# Shaping a minibinder against a bacterial GIY-YIG nuclease family protein

An exposed strand edge asks a binder for backbone hydrogen bonds, a greasy patch asks to be covered, and charged residues need water or a suitable partner. This site on a bacterial GIY-YIG nuclease family protein poses all three problems at once.

The target sequence: MQQWWYVYILECANGKHYYGFTSNLKDRIRRHNEGLAQSTRNWRPVRLVCSIALRDKSLALAFEKFLKSGSGRAFSKKRLLATAVILKPSHPKKSP

The starting design, an 85-residue minibinder: MSKKIKKELKEGAKIVASFLNQIKKEAGEDKKEIEVKIVFAFRDEDGNEEIWEEPAKKIKKSSKYTEKELLKKFEEFYEKNIKNQ

Predicted starting complex, target first:
Amino acid sequence: MQQWWYVYILECANGKHYYGFTSNLKDRIRRHNEGLAQSTRNWRPVRLVCSIALRDKSLALAFEKFLKSGSGRAFSKKRLLATAVILKPSHPKKSP
Amino acid sequence: MSKKIKKELKEGAKIVASFLNQIKKEAGEDKKEIEVKIVFAFRDEDGNEEIWEEPAKKIKKSSKYTEKELLKKFEEFYEKNIKNQ
């Protein structure tokens, strides 16, 4: 049974970003939106900006630690300002 | 694919390329391959969100993973798995 370790970035309602680590991404995002995580409780709703899953837990933790550091916050802030949310096509029904 | 969606995939490819390159730096010299999955969040006009995971792949520390290569893979993934829903 293979385990995956997700490093993820949420956009909160105040426009700020939250960095996290989990083995169950969908459940963790649900818990954030249900108010079960103190760090984001007052800034709901949250939504996923991006995530990378890694097989190696220690590597995922190292990457999360980097993103939360002063250097990592500067690194990710610069990149996230250039990032847009991926949207589904609005009007696919015109393709018979 | 629409110009808006292609622009969104290009921006996503930029950030993922940066993150993968940083992850390779974190892995140390004794790891030659890193197993990853890229996770996508797609939202429709009504605000409904779907989370899709790319199949797992191994990336080599010695390999160059560029924005252009990632964009091509993201476009293929989008066309195969998202557009046809």
């Amino acid at each position: 049974m293979q385990q995956w370790w997700y490093v993820y970035i949420l956009e909160c309602a105040n426009g700020k970003h939250y960095y996290g680590f989990t083995s169950n991404l969908k459940d963790r995002i649900r818990r954030h939106n249900e108010g079960l995580a103190q760090s984001t409780r007052n800034w709901r709703p949250v939504r996923l900006v991006c995530s990378i899953a890694l097989r190696d837990k220690s590597l995922a933790l190292a990457f999360e630690k980097f993103l939360k550091s002063g250097s990592g916050r500067a690194f990710s802030k610069k990149r996230l300002l250039a990032t847009a949310v991926i949207l589904k096509p609005s009007h696919p029904k015109k393709s018979p | 694919m629409s110009k808006k969606i292609k622009k969104e995939l290009k921006e996503g490819a930029k950030i993922v390329a940066s993150f993968l390159n940083q992850i390779k730096k974190e892995a140390g010299e004794d790891k030659k391959e890193i197993e990853v999955k890229i996770v996508f969040a797609f939202r429709d006009e009504d605000g409904n969100e779907e989370i899709w995971e790319e199949p797992a792949k191994k990336i080599k520390k010695s390999s160059k993973y560029t924005e252009k290569e990632l964009l091509k893979k993201f476009e293929e993934f989008y066309e195969k798995n998202i557009k046809n829903q």

The binder lays its first strand alongside target S51 to R55, and its first helix across a hydrophobic surface that includes target I52, L59 and F63. Every structure and outcome here is a computer prediction, with nothing measured at the bench. Each trial alters the baseline, meaning the best design so far, and all changes are in the binder.

## Trial 1: I to L at position 15, V to D at position 39

What happens when a helix side chain shifts its branch and the strand acquires an acid?

Result: Predicted binding is about the same, so the baseline stays. Binder L15 still meets target R79 and L80. D39 gives up valine's packing against target Y6 and S51 but keeps the backbone hydrogen bond to S51, which may explain the tolerance.

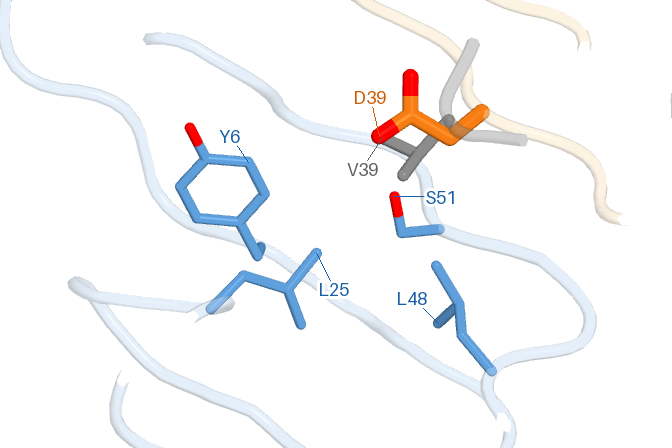
V to D at position 39, with the old side chain gray, the new one orange, and target Y6, L25, L48 and S51 blue. Dashes in these pictures mark polar contacts in a single prediction; the description keeps to bonds found in a majority of the models.

## Trial 2: E to I at position 8, R to K at position 43, D to E at position 44

How does a greasier helix fare alongside two swaps that preserve charge?

Result: The set is predicted to impair binding and is dropped. Binder position 8 trades target I86 for L87. K43 loses arginine's packing against target R47 and its hydrogen bond to the L48 backbone, while position 44 has no lasting contact either way. No single change can be blamed.

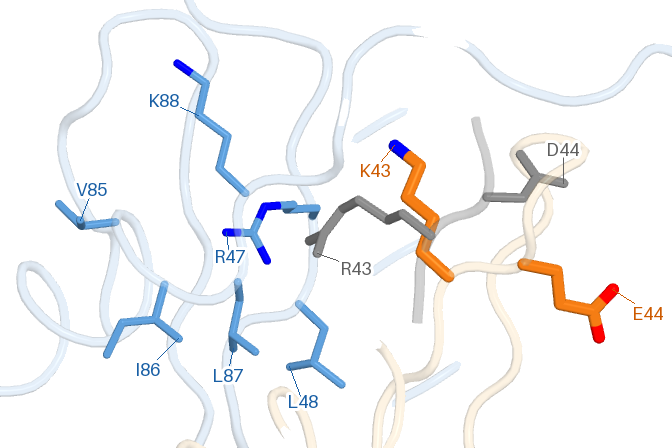
R to K at position 43 and D to E at position 44, near target R47, L48 and L87.

## Trial 3: S to G at position 18, F to S at position 19, R to K at position 43

What follows from shrinking two helix neighbors, again with lysine at 43?

Result: A predicted gain makes this the new baseline. Binder F19 reaches target I9, C50, I52, F63, L67 and F75, whereas S19 meets only F63. G18 and K43 merely graze the target. The binder also shifts, bringing its K14 against target R79 and its V16 against target C50, so the smaller residues may let the helix settle differently.

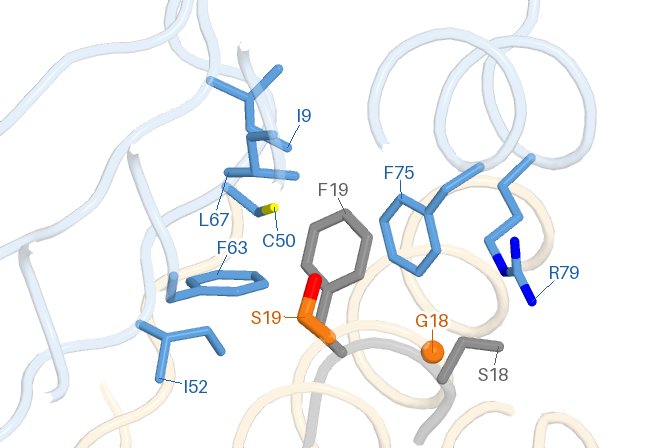
F to S at position 19 and S to G at position 18, with target I52, F63, F75 and R79.

## Trial 4: E to V at position 26, E to Q at position 35

Does removing two negative charges matter?

Result: The prediction hardly moves, and neither change is kept. Binder V26 rests against target L59 and A62, which glutamate only brushes. Q35 loses the salt bridge to target R55 but forms a backbone hydrogen bond with it, possibly an even trade.

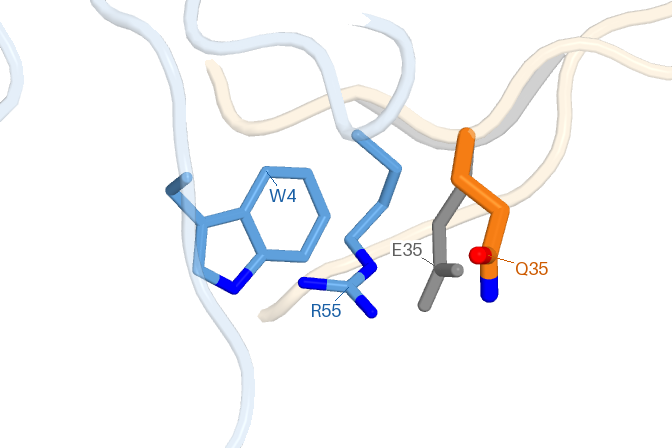
E to Q at position 35, beside target W4 and R55.

## Trial 5: E to R at position 11, E to L at position 26, V to I at position 39

What does a charge reversal do in company with two hydrophobic substitutions?

Result: The trio is predicted to improve binding and is carried forward. Binder R11 forms a salt bridge with target E11, which its acidic predecessor could not, although it also sits near the positive target R47. L26 packs against target A62 and F63, and I39 retains valine's contacts with target Y6 and S51. Charge pairing and added burial are both plausible contributors.

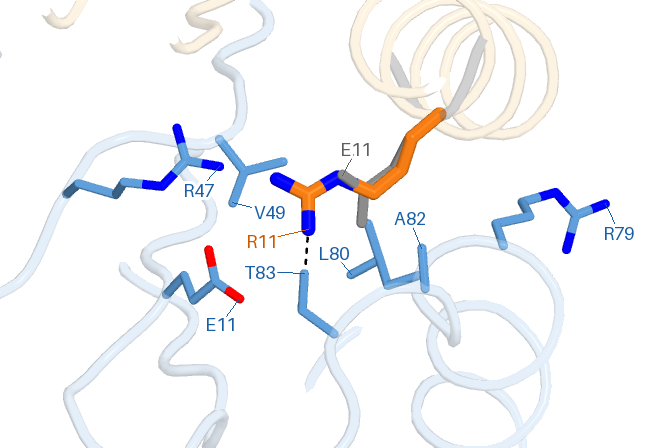
E to R at position 11, with target E11, R47 and L80.

## Trial 6: K to Y at position 31, E to T at position 35, F to Q at position 42

How do three uncharged polar residues fare around the first strand?

Result: With predicted binding level, the baseline stands. Salt bridges to target D56 and R55 give way to hydrogen bonds, from binder Y31 and the T35 backbone respectively, suggesting that neither charge pair is essential. Position 42 still only skims target R47.

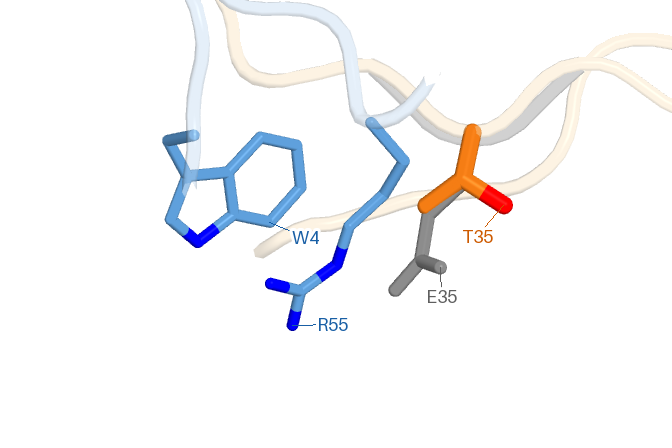
E to T at position 35, beside target W4 and R55.

## Trial 7: G to E at position 18, A to Y at position 41

What happens when two tiny residues grow?

Result: This is a predicted loss, and both changes are discarded. Binder E18 gains a salt bridge to target R79, and Y41 adds packing against target V49. However, binder I15 leaves target I9 and F75, and binder R11 leaves target L80. The extra bulk may unseat the helix.

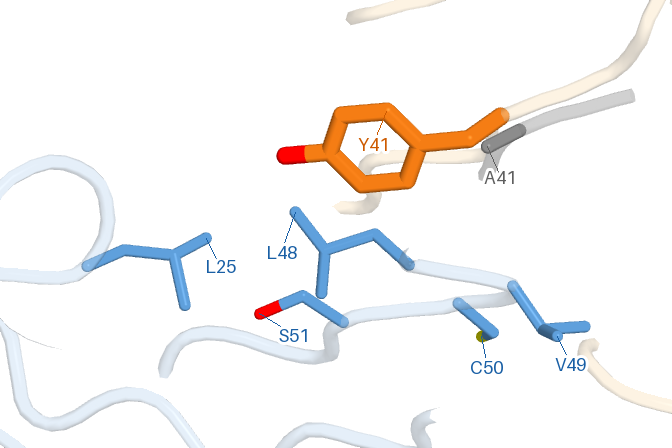
A to Y at position 41, with target L25, L48 and V49.

## Trial 8: S to M at position 19, Q to H at position 22

How does the helix respond to a longer side chain and a ring?

Result: Predicted binding is essentially unchanged, and the baseline remains. Binder M19 recovers most of the original phenylalanine's partners, including target I9, I52 and F75. H22, like glutamine, meets target F63 and F66. More contact does not automatically mean a better prediction.

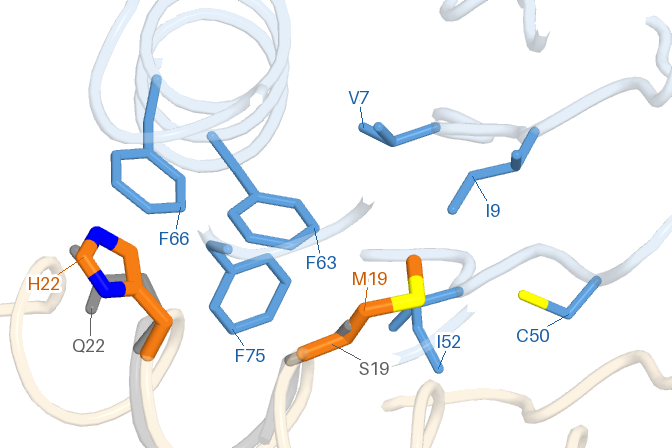
S to M at position 19 and Q to H at position 22, with target I52, F63, F66 and F75.

## Trial 9: K to I at position 7, K to E at position 43, E to M at position 49

Does rearranging the charges near target R47 make a difference?

Result: No real difference is predicted, so nothing is adopted. Binder E43 removes a like-charge pairing with target R47 but forms no salt bridge. M49 leans on that arginine more than glutamate does, and position 7 has no persistent contact before or after.

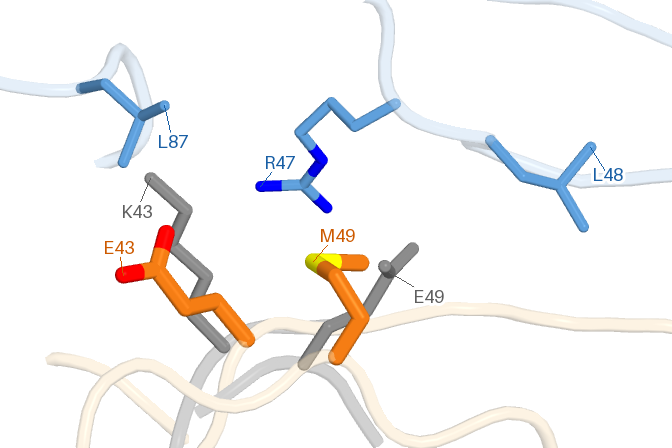
E to M at position 49 and K to E at position 43, near target R47, L48 and L87.

## Trial 10: R to V at position 11, K to Y at position 14, A to F at position 41

What comes of removing two positive charges and adding aromatic rings?

Result: These changes are predicted to impair binding and are set aside. Binder V11 touches target T83 but cannot replace the salt bridge to target E11. Y14 and F41 keep their predecessors' partners, while binder E8 loses its salt bridge to target R47. The missing charge pairs may contribute.

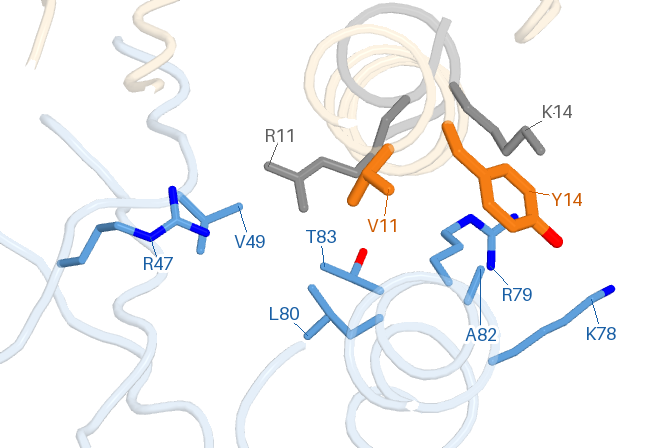
R to V at position 11 and K to Y at position 14, with target R79, L80 and T83.

## Trial 11: L to F at position 20, I to M at position 34, A to P at position 41

How do three nonpolar positions respond to new shapes?

Result: A predicted loss leaves the baseline in place. Proline lacks an amide hydrogen, and binder P41 loses the backbone hydrogen bond to target V49. F20 gives up leucine's contact with target I52, while M34 still meets target L59. The salt bridges from binder E8 and R11 also vanish, leaving several possible causes.

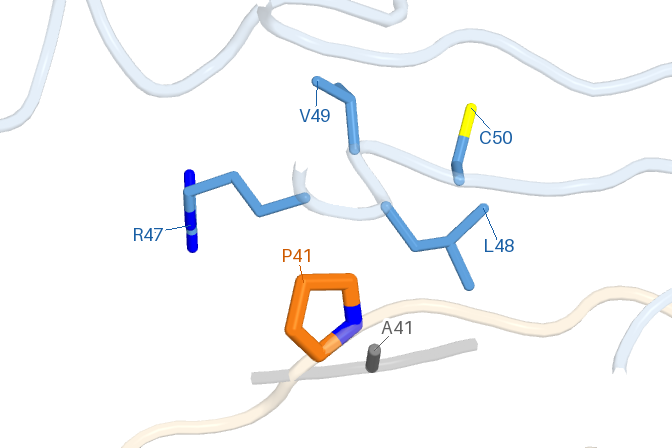
A to P at position 41, with target R47, L48, V49 and C50.

## Trial 12: I to M at position 23, E to F at position 35, A to K at position 41

What do an unbranched helix residue and two larger strand residues bring?

Result: The combination is predicted to impair binding and is not kept. Binder M23 loses target L59, and F35 loses both target W4 and the salt bridge to R55. K41 preserves alanine's contacts, but binder R11, V16 and L20 each lose a partner, suggesting a less snug helix.

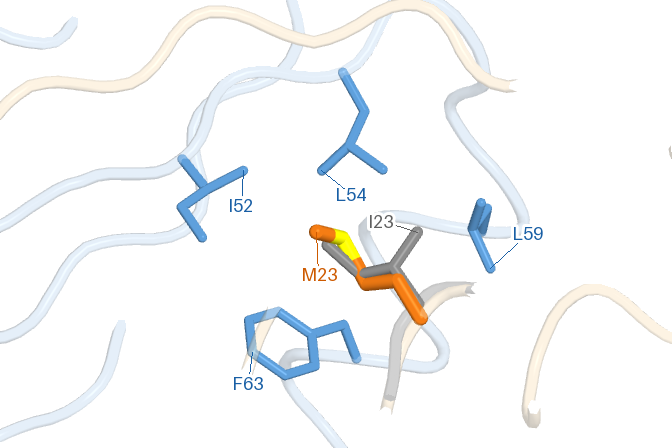
I to M at position 23, among target I52, L54, L59 and F63.

## Trial 13: E to L at position 50, N to Q at position 81

What is the effect of altering the binder's second strand and second helix?

Result: The pair gives a predicted gain and joins the baseline. Neither position holds a lasting target contact, before or after. A like-charge approach between binder K43 and target R47 disappears, but removing it in trial 9 brings no benefit, so the contacts do not explain this outcome.

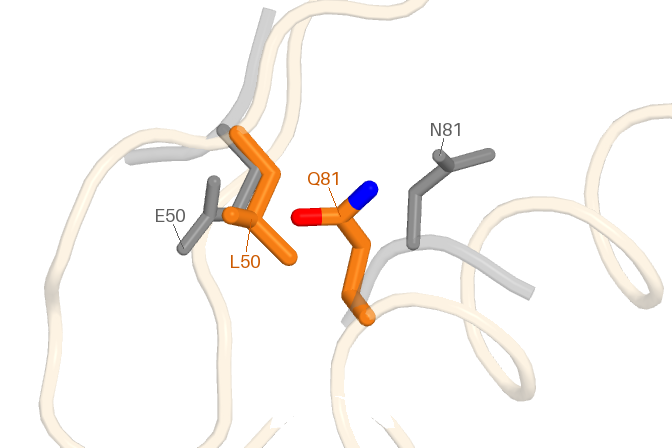
E to L at position 50 and N to Q at position 81, with no target residue near enough to draw.

## Trial 14: R to E at position 11, E to D at position 35, Q to N at position 81

How do two reversions combine with a shorter acid?

Result: Together they produce a predicted loss and are dropped. Glutamate at binder position 11 contacts target L80 and L81 but forfeits the salt bridge to target E11. D35 loses the bridge to target R55. Since trials 4 and 6 tolerate losing that one, position 11 is the likelier of the two causes, though position 81 may also matter.

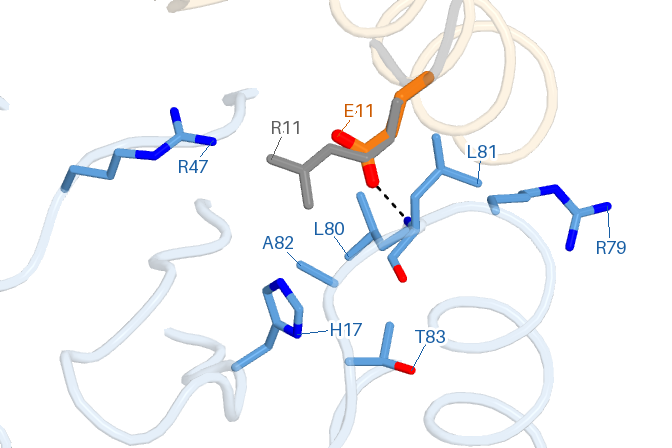
R to E at position 11, with target R47, L80 and L81.

## Trial 15: I to Y at position 15, S to I at position 19

What happens with more bulk on the helix face that meets the target?

Result: The pair is predicted to impair binding, so the baseline holds. Binder Y15 adds a hydrogen bond to target S76, and I19 adds packing against target I52 and F75. Yet binder E8 and R11 lose their salt bridges, perhaps because the larger side chains displace the helix.

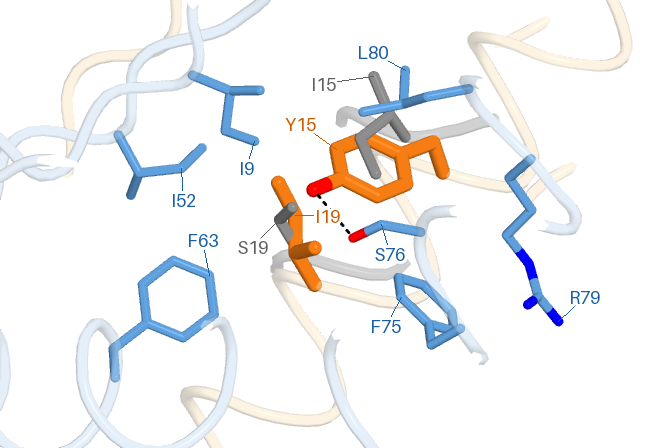
I to Y at position 15 and S to I at position 19, with target I52, F63, F75 and S76.

## Trial 16: I to V at position 15, L to M at position 26, F to L at position 42

Do three swaps among hydrophobic residues shift the balance?

Result: Predicted binding stays roughly level, and the baseline is retained. Binder V15 keeps only target R79 and L80 from isoleucine's broad footprint, while M26 adds target F66, possibly compensating. L42, like phenylalanine, just brushes target R47.

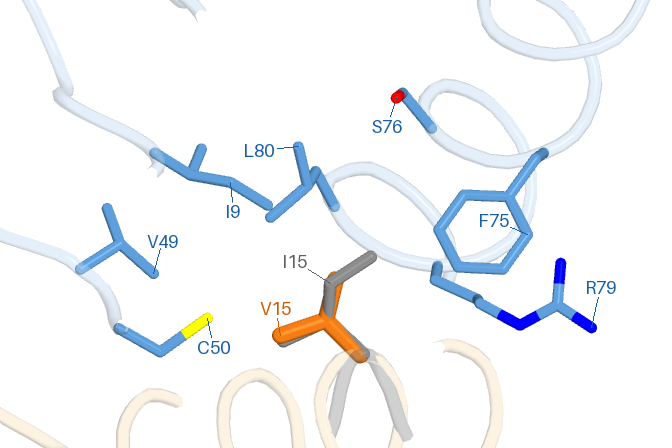
I to V at position 15, with target I9, F75, R79 and L80.

## The final design

The best design comes from trial 13 and is predicted to bind far better than the start. It combines the changes of trials 3, 5 and 13, giving the binder R11, G18, S19, L26, I39, K43, L50 and Q81.

Its sequence: MSKKIKKELKRGAKIVAGSLNQIKKLAGEDKKEIEVKIIFAFKDEDGNELIWEEPAKKIKKSSKYTEKELLKKFEEFYEKQIKNQ

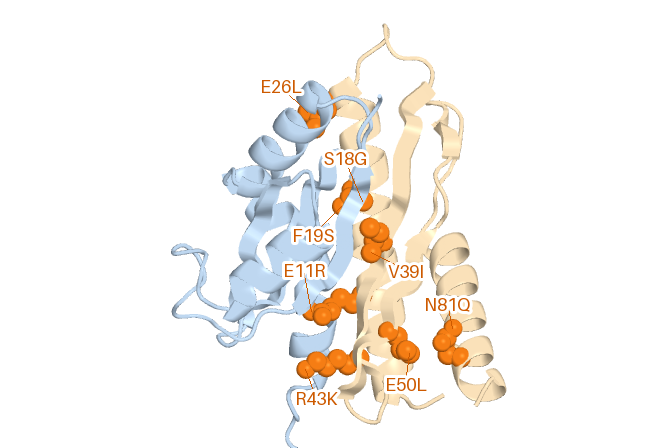
The final complex, with the target pale blue, the binder pale orange, and side chains that differ from the start as orange spheres.

## What this target wants from a binder

The predictions favor a paired strand beside a closely seated helix, though every trial bundles changes, so individual preferences are inferences. Binder K37, I39 and A41 form backbone hydrogen bonds with target A53, S51 and V49. Position 39 accepts varied side chains, but alanine looks safest at 41: tyrosine, phenylalanine, proline and lysine there all accompany predicted losses.

On the helix, aliphatic residues at binder positions 15, 20, 23 and 26 cover the patch around target I9, I52, L59 and F63. Small residues suit positions 18 and 19, although methionine is tolerated at 19.

Among charges, the predictions favor arginine at binder position 11, paired with target E11, while binder E8 pairs with target R47. The salt bridges to target R55 and D56 appear replaceable by hydrogen bonds. Above all, the predictions disfavor bulk that wins local contacts while costing the helix its existing packing or salt bridges.